# Side chains at an antibody interface with a DUF952 domain-containing protein

The surface this antibody Fv covers on its target, a DUF952 domain-containing protein, is made of short helical stretches, the loops beside them and a little of one strand. It mixes exposed hydrophobic side chains with several acidic ones.

Target sequence: MALIFHLTYKDAWEAAKPTGEYAAPSLVEEGFIHCSKDIPQLLKVSARLYPGDANLLVLDVDLDKLNSPIKEEPSRSGEIYPHIYGMLNADAVVRERVLKVDADGQHFLEV

Starting Fv: VH: QVQLKESGPGLVAPSQSLSITCTVSGFSLTDSFFNWVRQPPGKGLEWLGMILSNGLTLYNSALKSRLSISKDNSKSQVFLKMNSLHTDDTARYYCARSGRVRFKYWGQGTTLTVSS VL: DIQMTQSPASLSASVGETVTITCRASGNIYGRVAWYQQKQGKSPQLLVYYASNLADGVPSRFSGSGSGTQYSLKINSLQPEDFGSYYCQHSYILPFTFGGGTKLEIK

This is the structural model for those sequences.
Amino acid sequence: MALIFHLTYKDAWEAAKPTGEYAAPSLVEEGFIHCSKDIPQLLKVSARLYPGDANLLVLDVDLDKLNSPIKEEPSRSGEIYPHIYGMLNADAVVRERVLKVDADGQHFLEV
Amino acid sequence: QVQLKESGPGLVAPSQSLSITCTVSGFSLTDSFFNWVRQPPGKGLEWLGMILSNGLTLYNSALKSRLSISKDNSKSQVFLKMNSLHTDDTARYYCARSGRVRFKYWGQGTTLTVSS
Amino acid sequence: DIQMTQSPASLSASVGETVTITCRASGNIYGRVAWYQQKQGKSPQLLVYYASNLADGVPSRFSGSGSGTQYSLKINSLQPEDFGSYYCQHSYILPFTFGGGTKLEIK
């Protein structure tokens, strides 16, 4: 299935999970939830915005299960990112992974 | 010169429904997020919910089953509806416009009294 | 739900004094806190957003600080117009709860 990836603080997702729907802070702040088209794009975001942060999860979002519409929009660099214009329903999240930090402070996902 | 003005029924009996209108001037509804906040007499502020520029609504989970927020862009109006009123719903109800950050502009508020 | 525990509930001070009001969040809110002033009979007014950014038109004697779960609003050299109620509010995860308020009274 077609997937997009969302980078979240662990506590925000854990608070939202039992309610069945998730509103990332950016939804209220910017009007949409930031996502990445693939893991390399997500890792650029994590390195730029959350350097060394060990409290992050990567959520795999199944586009076929997502209730809210998606728009693909350019960032400041011109790179195209998928944005969710609404709540992320929890049952669209098919995988949760801890975004780990190596000895050099770089984010990675385990194989 | 953004102005927000709430108007509502003032007095309503328990178990009935509330409808409050926020009339907005000096700004487009398609560019802003609007919030509803209430304040019981002598008490603090309680966030009720919001409507985003694209029409998405978000609610305080404690009240979600009784609340509905909507807007009419052509009339520059935002609406709050609340069902199954209790005397605990007695409060001053405010609408507030937020940009990307916080509630910059507030209406004067309108008082709702729920009394039998 | 994240709770905002605001203290003190009331505070008496004289013109010219410096006061500090605090809010403790029940979980990390990553700086997503705003402070509001409400004078009796009036609507709230935004003072500070994102913990430390002063809203337009707010005097520089107001300042916000903090991180994680601990946040403060400081008012230097109190003026007569500063007396009233103060509220913090977080905007991290729904619902966006307010603190219980601090009533600042003239001594």
């Amino acid at each position: 299935m077609a997937l997009i990836f969302h980078l979240t603080y662990k506590d925000a997702w854990e608070a939202a999970k039992p309610t069945g729907e998730y509103a990332a802070p950016s939804l209220v702040e910017e009007g949409f939830i930031h996502c990445s088209k693939d893991i390399p794009q997500l890792l650029k975001v994590s390195a730029r915005l959350y350097p060394g942060d060990a409290n992050l999860l990567v959520l795999d979002v199944d586009l076929d299960k997502l209730n809210s519409p998606i728009k693909e929009e350019p960032s400041r660099s011109g790179e195209i990112y998928p944005h969710i214009y609404g709540m992320l329903n929890a049952d669209a999240v098919v995988r949760e992974r801890v975004l780990k930090v190596d000895a050099d402070g770089q984010h990675f996902l385990e194989v | 010169q953004v102005q927000l003005k709430e108007s509502g029924p003032g007095l309503v009996a328990p178990s009935q429904s509330l409808s409050i209108t926020c009339t907005v001037s000096g700004f487009s509804l398609t560019d802003s997020f609007f919030n509803w906040v209430r304040q019981p007499p002598g008490k603090g502020l309680e966030w009720l919910g919001m409507i985003l520029s694209n029409g998405l609504t978000l609610y305080n989970s404690a009240l979600k089953s009784r609340l509905s927020i909507s807007k009419d862009n052509s009339k520059s109006q935002v609406f709050l509806k609340m069902n199954s009123l209790h005397t605990d719903d007695t409060a001053r109800y405010y609408c507030a416009r937020s940009g990307r950050v916080r509630f910059k502009y507030w209406g004067q508020g309108t008082t709702l009294t729920v009394s039998s | 739900d994240i709770q905002m525990t605001q203290s003190p509930a009331s505070l008496s001070a004289s013109v010219g004094e410096t006061v500090t009001i605090t809010c403790r969040a029940s979980g990390n809110i990553y700086g997503r806190v705003a402070w509001y002033q409400q004078k009796q009979g009036k609507s709230p007014q935004l003072l500070v957003y994102y913990a430390s950014n002063l809203a337009d038109g707010v005097p520089s004697r107001f300042s916000g600080s903090g991180s994680g779960t601990q946040y403060s609003l400081k008012i230097n050299s109190l003026q007569p117009e500063d007396f009233g109620s103060y509220y913090c509010q977080h905007s991290y995860i729904l619902p966006f709860t307010f603190g219980g308020g601090t009533k600042l009274e003239i001594k």

All structures and outcomes here come from computational prediction, and none has been tested experimentally. Heavy-chain residues carry the prefix H:, light-chain residues L:, and target residues none. Numbering runs sequentially along each chain and follows no antibody scheme.

At the start, the heavy chain covers Leu27, Val28, Glu30 and Gly31, along with the loop residues Gly86 and Met87. The light chain covers Tyr9, Asp11, Ala12 and Pro25, and also reaches Val28 and Glu29. Each design is built on the best one so far, called the parent, and compared with it.

## 1. L:Y92R

L:Tyr92, in CDR-L3, lies against Tyr9, Asp11, Ala12 and Pro25 and hydrogen-bonds to Asp11. With arginine here, computed binding goes down sharply, and the Fv can no longer be placed with confidence. Arginine could in principle pair with Asp11, but a flexible, charged chain is probably a poor cover for the largely nonpolar patch around it.

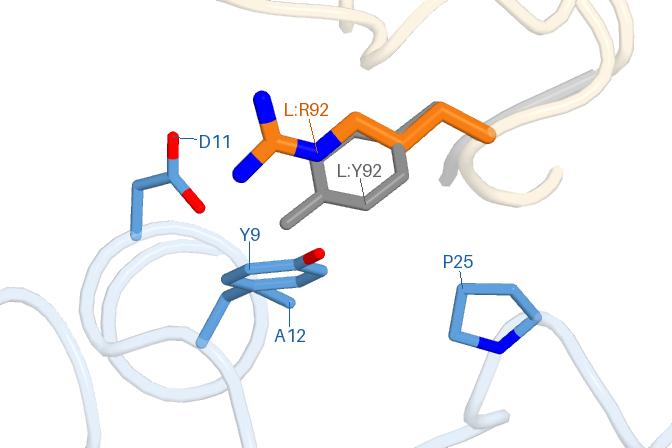
L:Y92R laid onto the parent's pose, with the old side chain in gray, the new one in orange and the target's Tyr9, Asp11, Ala12 and Pro25 in blue. These views use one predicted model apiece and draw its polar contacts as dashes; the text follows the consensus of the predictions, so the two can differ.

## 2. H:V101A

H:Val101, in CDR-H3, makes no consistent contact with the target. The design with alanine ranks higher and becomes the parent. H:Ala101 grazes Val28 and Glu29, while L:Tyr50 stops pressing against Glu29 but keeps its hydrogen bond. Removing the branched side chain may let the loop settle closer to the helix.

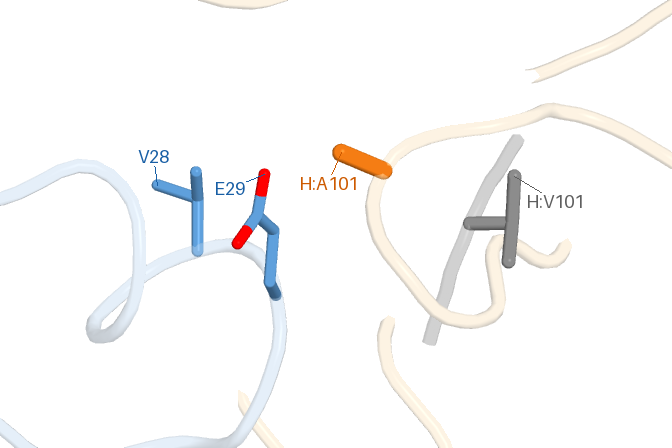
H:V101A beside Val28 and Glu29.

## 3. H:A101S

Serine adds a hydroxyl to H:Ala101, which lightly touches Val28 and Glu29. The mutation is computed to be unfavorable, so alanine stays. Serine makes the same light contacts, and L:Tyr30 gains a hydrogen bond to Asp11. The contacts do not explain the loss, though a hydroxyl with no partner on the target may be costly to bury.

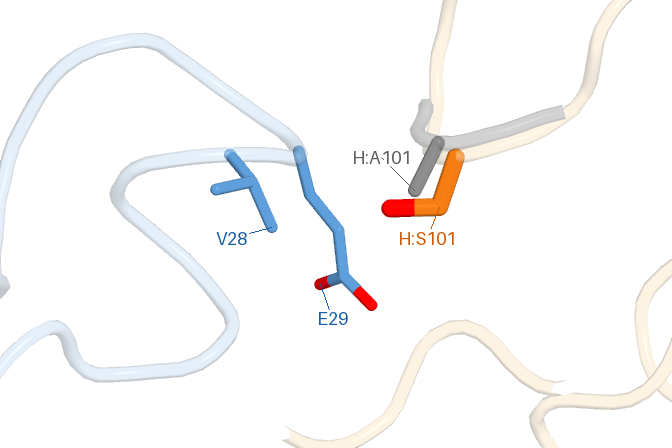
H:A101S with Val28 and Glu29.

## 4. L:Y92H

In the current parent, L:Tyr92 rests on Tyr9, Asp11 and Pro25 and still hydrogen-bonds to Asp11. Histidine ranks far lower, and no reliable arrangement of the complex emerges. A ring alone is evidently not enough, perhaps because imidazole is too small and polar for this patch.

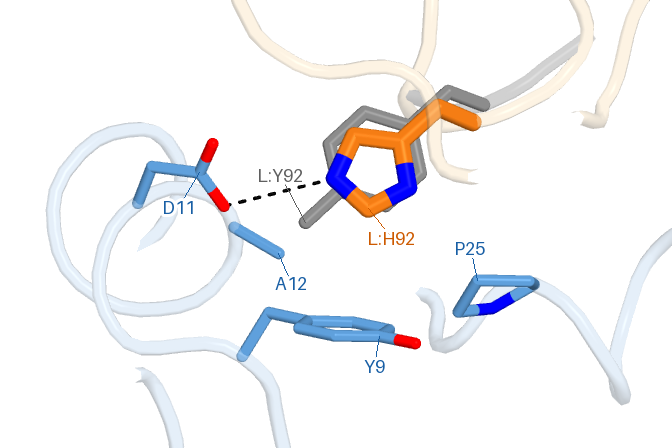
L:Y92H with Tyr9, Asp11, Ala12 and Pro25.

## 5. H:L58F

H:Leu58, in CDR-H2, leans on Met87. When it becomes phenylalanine, computed binding goes down steeply. The ring reaches Leu27 and Val28 as well as Met87, and the L:Tyr30 bond to Asp11 appears, but H:Leu56 loses Leu27. The larger side chain seems to win its contacts by disturbing a neighbor's fit.

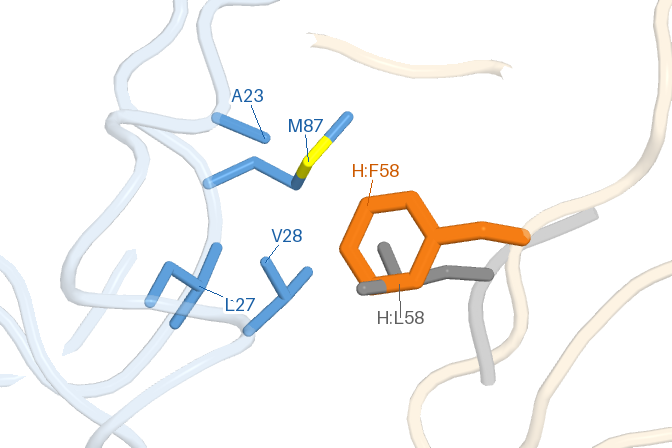
H:L58F among Ala23, Leu27, Val28 and Met87.

## 6. L:Y30L

L:Tyr30, in CDR-L1, sits against Tyr9. Leucine is computed to be strongly unfavorable and leaves the position of the Fv uncertain. It remains hydrophobic, but has neither the flat ring that meets Tyr9 nor a hydroxyl to offer Asp11. Either loss could matter.

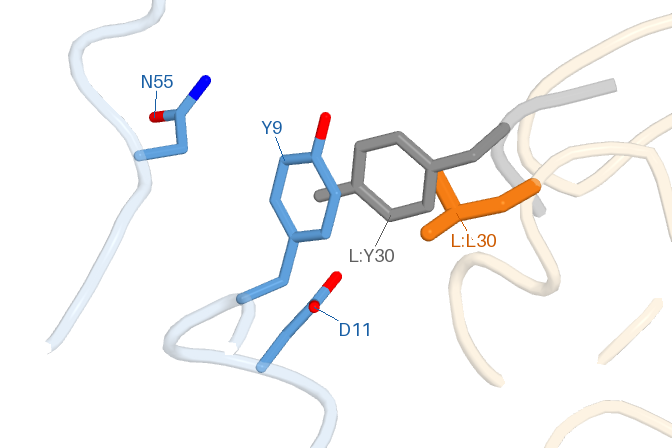
L:Y30L with Tyr9, Asp11 and Asn55.

## 7. L:N28Y

L:Asn28, also in CDR-L1, only brushes Asp11. With tyrosine in its place, the design ranks lower. The new ring does no more than brush Asp11 either, and L:Tyr30 again bonds to that aspartate. The added bulk finds no surface to cover, although the contacts give no clear reason for a penalty.

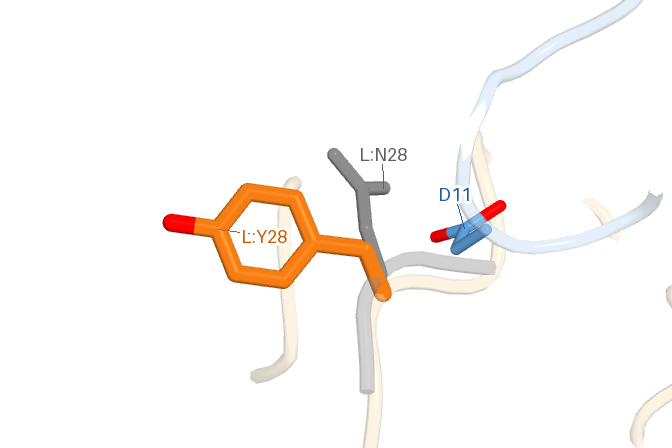
L:N28Y near Asp11.

## 8. H:F33Y

H:Phe33, in CDR-H1, lies across Val28, Glu30 and Gly31. Adding a hydroxyl makes computed binding go down. H:Tyr33 hydrogen-bonds to the backbone of Gly31 but gives up the close packing. Accommodating the hydroxyl probably shifts the ring, and the bond does not repay that loss.

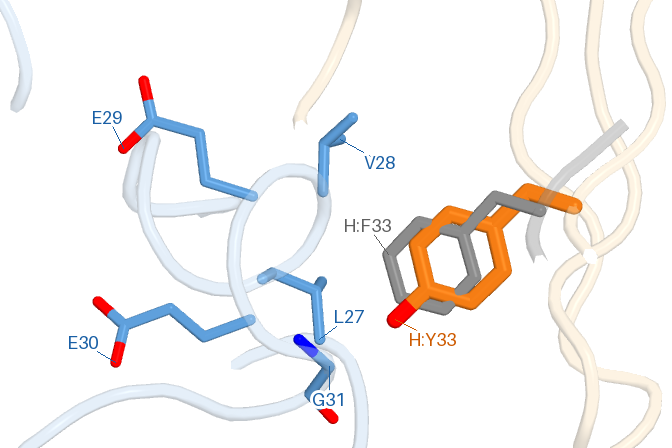
H:F33Y with Leu27, Val28, Glu29, Glu30 and Gly31.

## 9. L:Y50N

L:Tyr50, in CDR-L2, hydrogen-bonds to Glu29. The asparagine design ranks far below the parent, and the new residue makes no lasting contact with the target. Asparagine can donate a hydrogen bond too, but is presumably too short to deliver it here.

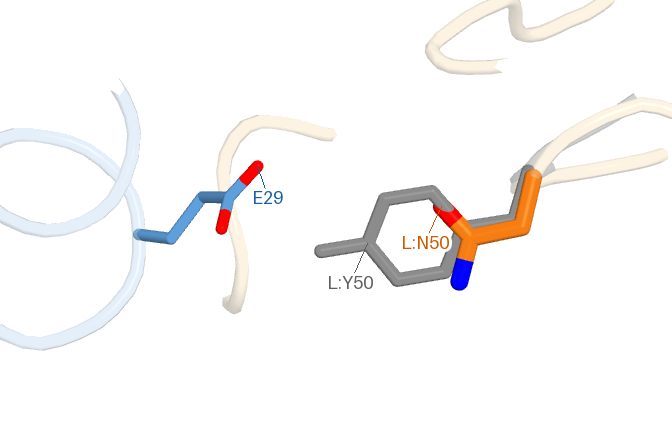
L:Y50N with Glu29.

## 10. H:L58Y

This design puts tyrosine in place of H:Leu58, the residue against Met87. It is computed to be highly unfavorable. The Met87 contact survives, H:Leu52 gains Val28 and L:Tyr30 bonds to Asp11, but H:Leu56 again comes off Leu27. Both aromatic replacements cause that shift, which suggests that a ring crowds this part of CDR-H2.

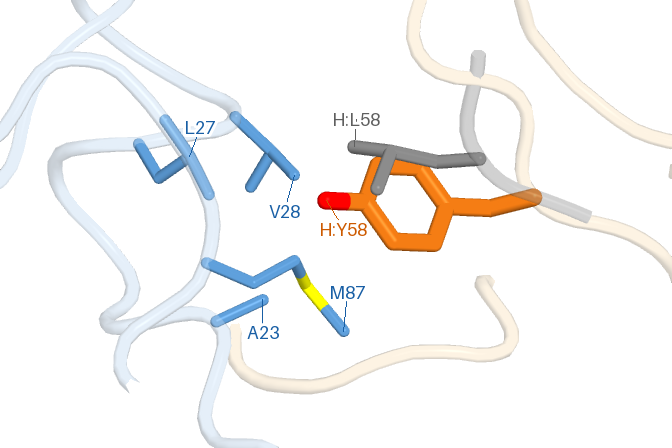
H:L58Y among Ala23, Leu27, Val28 and Met87.

## 11. L:L94Y

In the parent, L:Leu94 of CDR-L3 is in contact with Val28. Computed binding goes down markedly with tyrosine, which leaves Val28 and lies against Ala23. The longer, rigid side chain may not fit where leucine does.

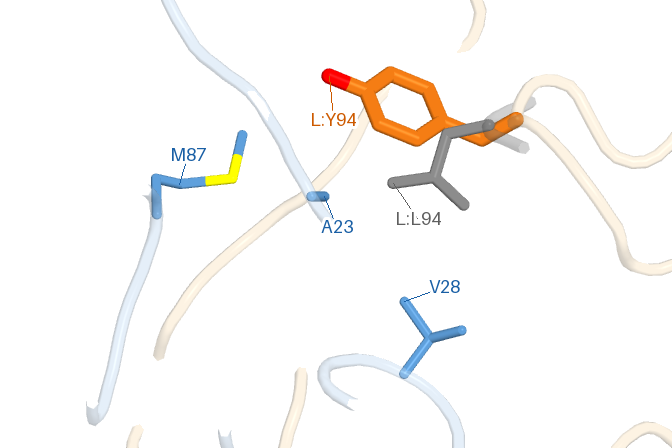
L:L94Y with Ala23, Val28 and Met87.

## 12. L:Y92N

Asparagine replaces L:Tyr92, the ring over Tyr9, Asp11 and Pro25. The design ranks lower. L:Asn92 keeps only a glancing contact with Pro25, while L:Tyr30 now both touches Asp11 and hydrogen-bonds to it. The aspartate thus has another partner, and the likely cost is the nonpolar surface left uncovered.

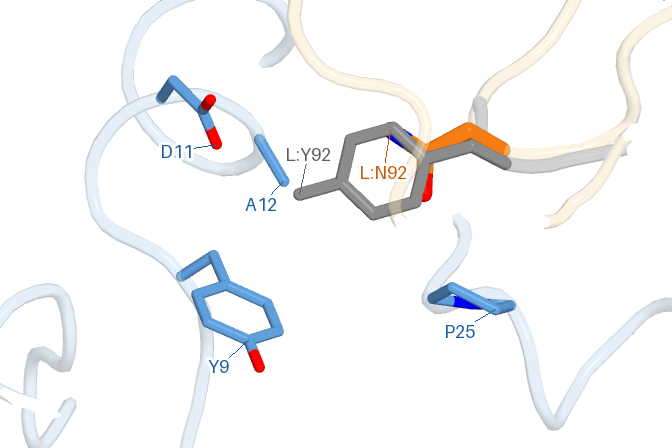
L:Y92N with Tyr9, Asp11, Ala12 and Pro25.

## 13. H:F33H and L:Y92L

Two rings change together: H:Phe33, on Val28, Glu30 and Gly31, and L:Tyr92, on Tyr9, Asp11 and Pro25. The pair is computed to be unfavorable.

H:His33 trades its packing for a hydrogen bond to the backbone of Val28, and L:Leu92 meets Tyr9 and Ala12 but misses Pro25. Elsewhere, H:Leu52 loses Leu27, L:Ile93 reaches Ala15 and Ala16, and the framework residue H:Lys64 forms a salt bridge with Glu21. Lost ring packing is a plausible cause, but it cannot be assigned to either mutation alone.

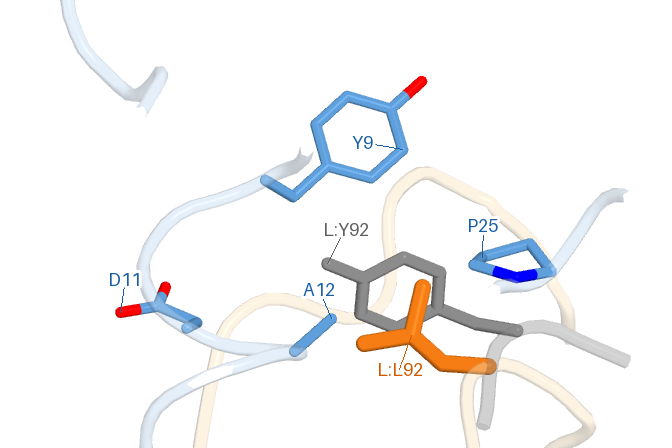
L:Y92L with Tyr9, Asp11, Ala12 and Pro25.

## 14. L:R32K and L:S91Y

L:Arg32, in CDR-L1, rests against Pro25 and forms a salt bridge with Glu29, which L:Ser91 of CDR-L3 just reaches. With lysine and tyrosine in their places, computed binding goes down sharply and the complex has no dependable geometry. Lysine keeps the charge but lacks the flat guanidinium group, and tyrosine adds bulk near the same glutamate. Either change, or both, could be responsible.

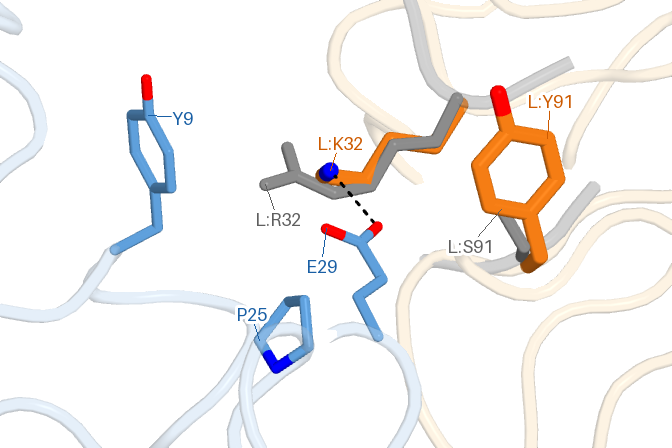
L:R32K and L:S91Y with Tyr9, Pro25 and Glu29.

## 15. L:Y92V

Valine offers a small hydrophobic side chain where L:Tyr92 covers Tyr9, Asp11 and Pro25. It ranks below the parent. L:Val92 only skims Ala12, Ala23 and Pro25, and is probably too short to span the patch. Contacts gained elsewhere do not compensate: L:Asn28 meets Asp11, L:Arg32 hydrogen-bonds to Tyr9, and H:Lys64 pairs with Glu21.

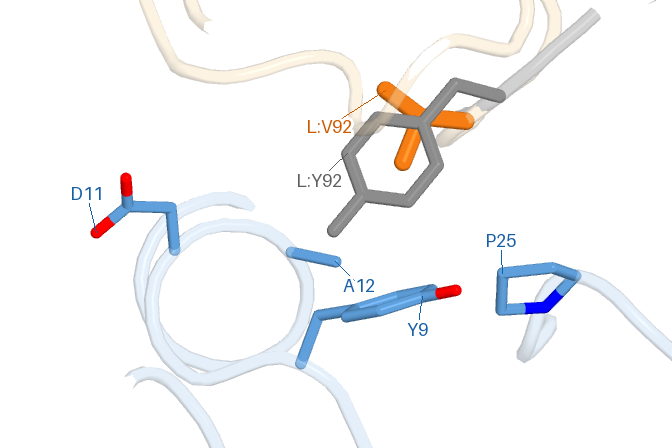
L:Y92V with Tyr9, Asp11, Ala12 and Pro25.

## 16. H:L52Q

H:Leu52, in CDR-H2, makes a hydrophobic contact with Leu27. Glutamine is computed to be unfavorable. It hydrogen-bonds to the backbone of Leu27 instead, and H:Phe33 loses Val28, although the H:Lys64 salt bridge and the L:Tyr30 bond to Asp11 both appear. As at H:33, a backbone hydrogen bond seems a poor exchange for nonpolar packing.

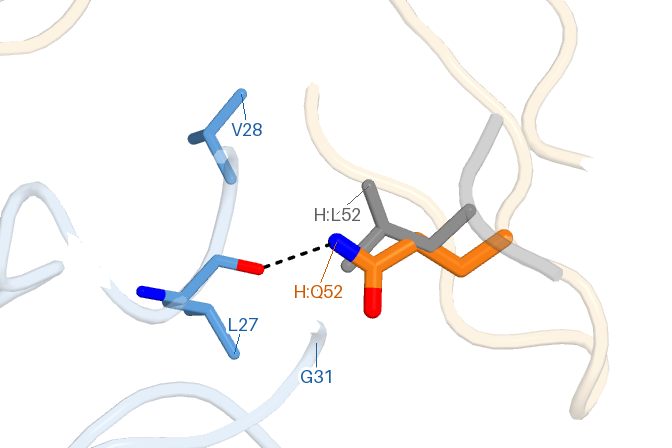
H:L52Q with Leu27, Val28 and Gly31.

## 17. L:Y92F

Phenylalanine removes just the hydroxyl from L:Tyr92, which touches Tyr9, Asp11 and Pro25 and hydrogen-bonds to Asp11. Computed binding goes up, and this design becomes the parent. L:Phe92 covers Tyr9, Ala12 and Pro25, while L:Tyr30 lies against Asp11 and takes over the hydrogen bond.

Taken with the other replacements here, this suggests that the large, nonpolar ring is what the position needs. The L:Tyr30 bond may help, but it also appears in several lower-ranking designs, so it is not sufficient.

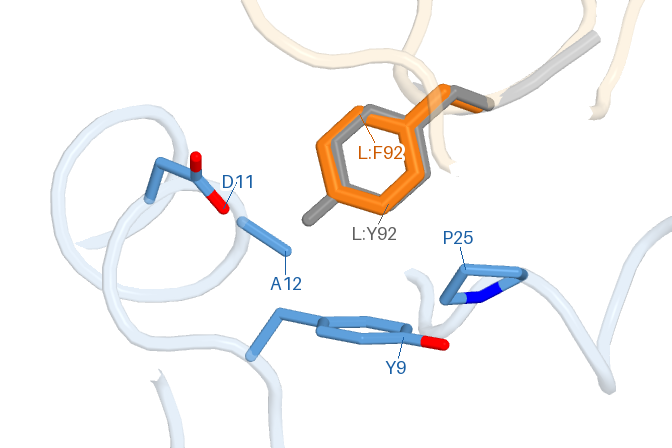
L:Y92F with Tyr9, Asp11, Ala12 and Pro25.

## 18. H:L56V and H:R100G

H:Leu56, in CDR-H2, contacts Leu27 and Gly86, and H:Arg100, in CDR-H3, lightly touches Glu29 and Glu30. With both shortened, the design ranks higher, and both mutations are kept.

H:Val56 retains only Gly86, and H:Gly100 just grazes Glu29. H:Ala101 now sits firmly against Val28, and H:Lys64 pairs with Glu21. The arginine made no salt bridge despite its acidic neighbors, so removing it may cost little and let CDR-H3 approach more closely. The two contributions cannot be separated, however. H:56 also loses Leu27 here without an overall penalty, so that loss alone may not explain the results at H:58.

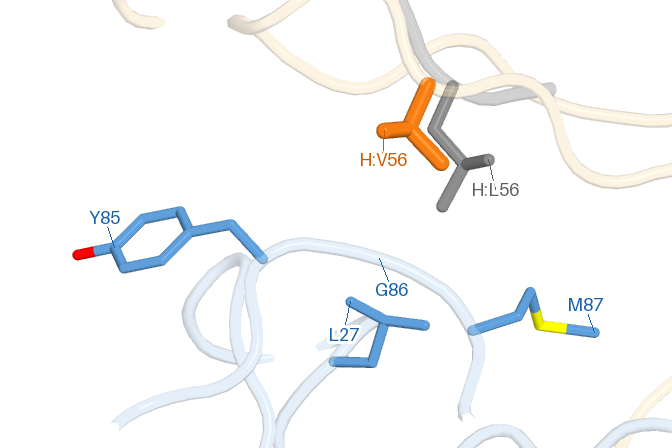
H:L56V with Leu27, Tyr85, Gly86 and Met87.

## What this target wants from a binder

Design 18 is the best overall, carrying H:L56V, H:R100G, H:V101A and L:Y92F. It ranks far higher than the starting Fv, and its interface is predicted with confidence.

Final Fv: VH: QVQLKESGPGLVAPSQSLSITCTVSGFSLTDSFFNWVRQPPGKGLEWLGMILSNGVTLYNSALKSRLSISKDNSKSQVFLKMNSLHTDDTARYYCARSGGARFKYWGQGTTLTVSS VL: DIQMTQSPASLSASVGETVTITCRASGNIYGRVAWYQQKQGKSPQLLVYYASNLADGVPSRFSGSGSGTQYSLKINSLQPEDFGSYYCQHSFILPFTFGGGTKLEIK

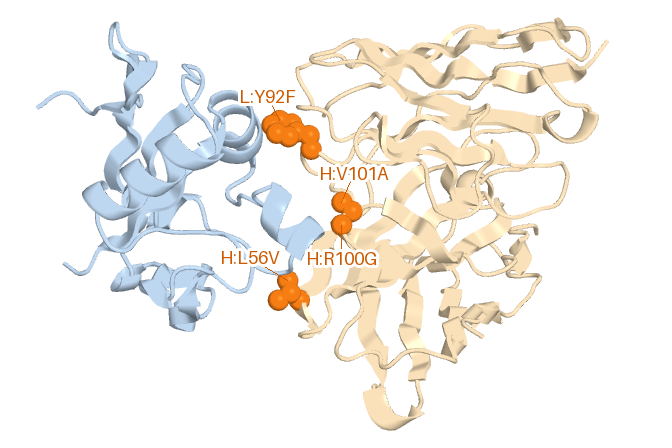
The whole final complex, with the target in pale blue, the Fv in pale orange and the side chains that differ from the start as orange spheres.

The predictions favor nonpolar cover for Leu27, Val28 and Met87: phenylalanine at H:33 and leucine at H:52 and H:58, supported by the untested H:Met50 and L:Phe96. Leucine is also preferred to tyrosine at L:94, although it ends up against Ala23. In CDR-H3 they favor small residues next to the helix, with alanine ahead of valine and serine at H:101. Glycine at H:100 is supported only in combination with valine at H:56.

Over Tyr9, Asp11, Ala12 and Pro25, the predictions favor phenylalanine at L:92, with tyrosine at L:30 to meet Tyr9 and hydrogen-bond to Asp11. At Glu29 they favor keeping the L:Arg32 salt bridge, though that residue was never changed alone. Tyrosine is much preferred to asparagine at L:50, even though its bond to Glu29 is not a steady feature of the final model.

The changes to avoid, on these predictions, are aromatic rings at H:58, tyrosine at L:94 or L:28, and small, polar or charged replacements for the ring at L:92. At H:33 and H:52, the computed results argue against giving up hydrophobic packing to gain a hydrogen bond to the target's backbone.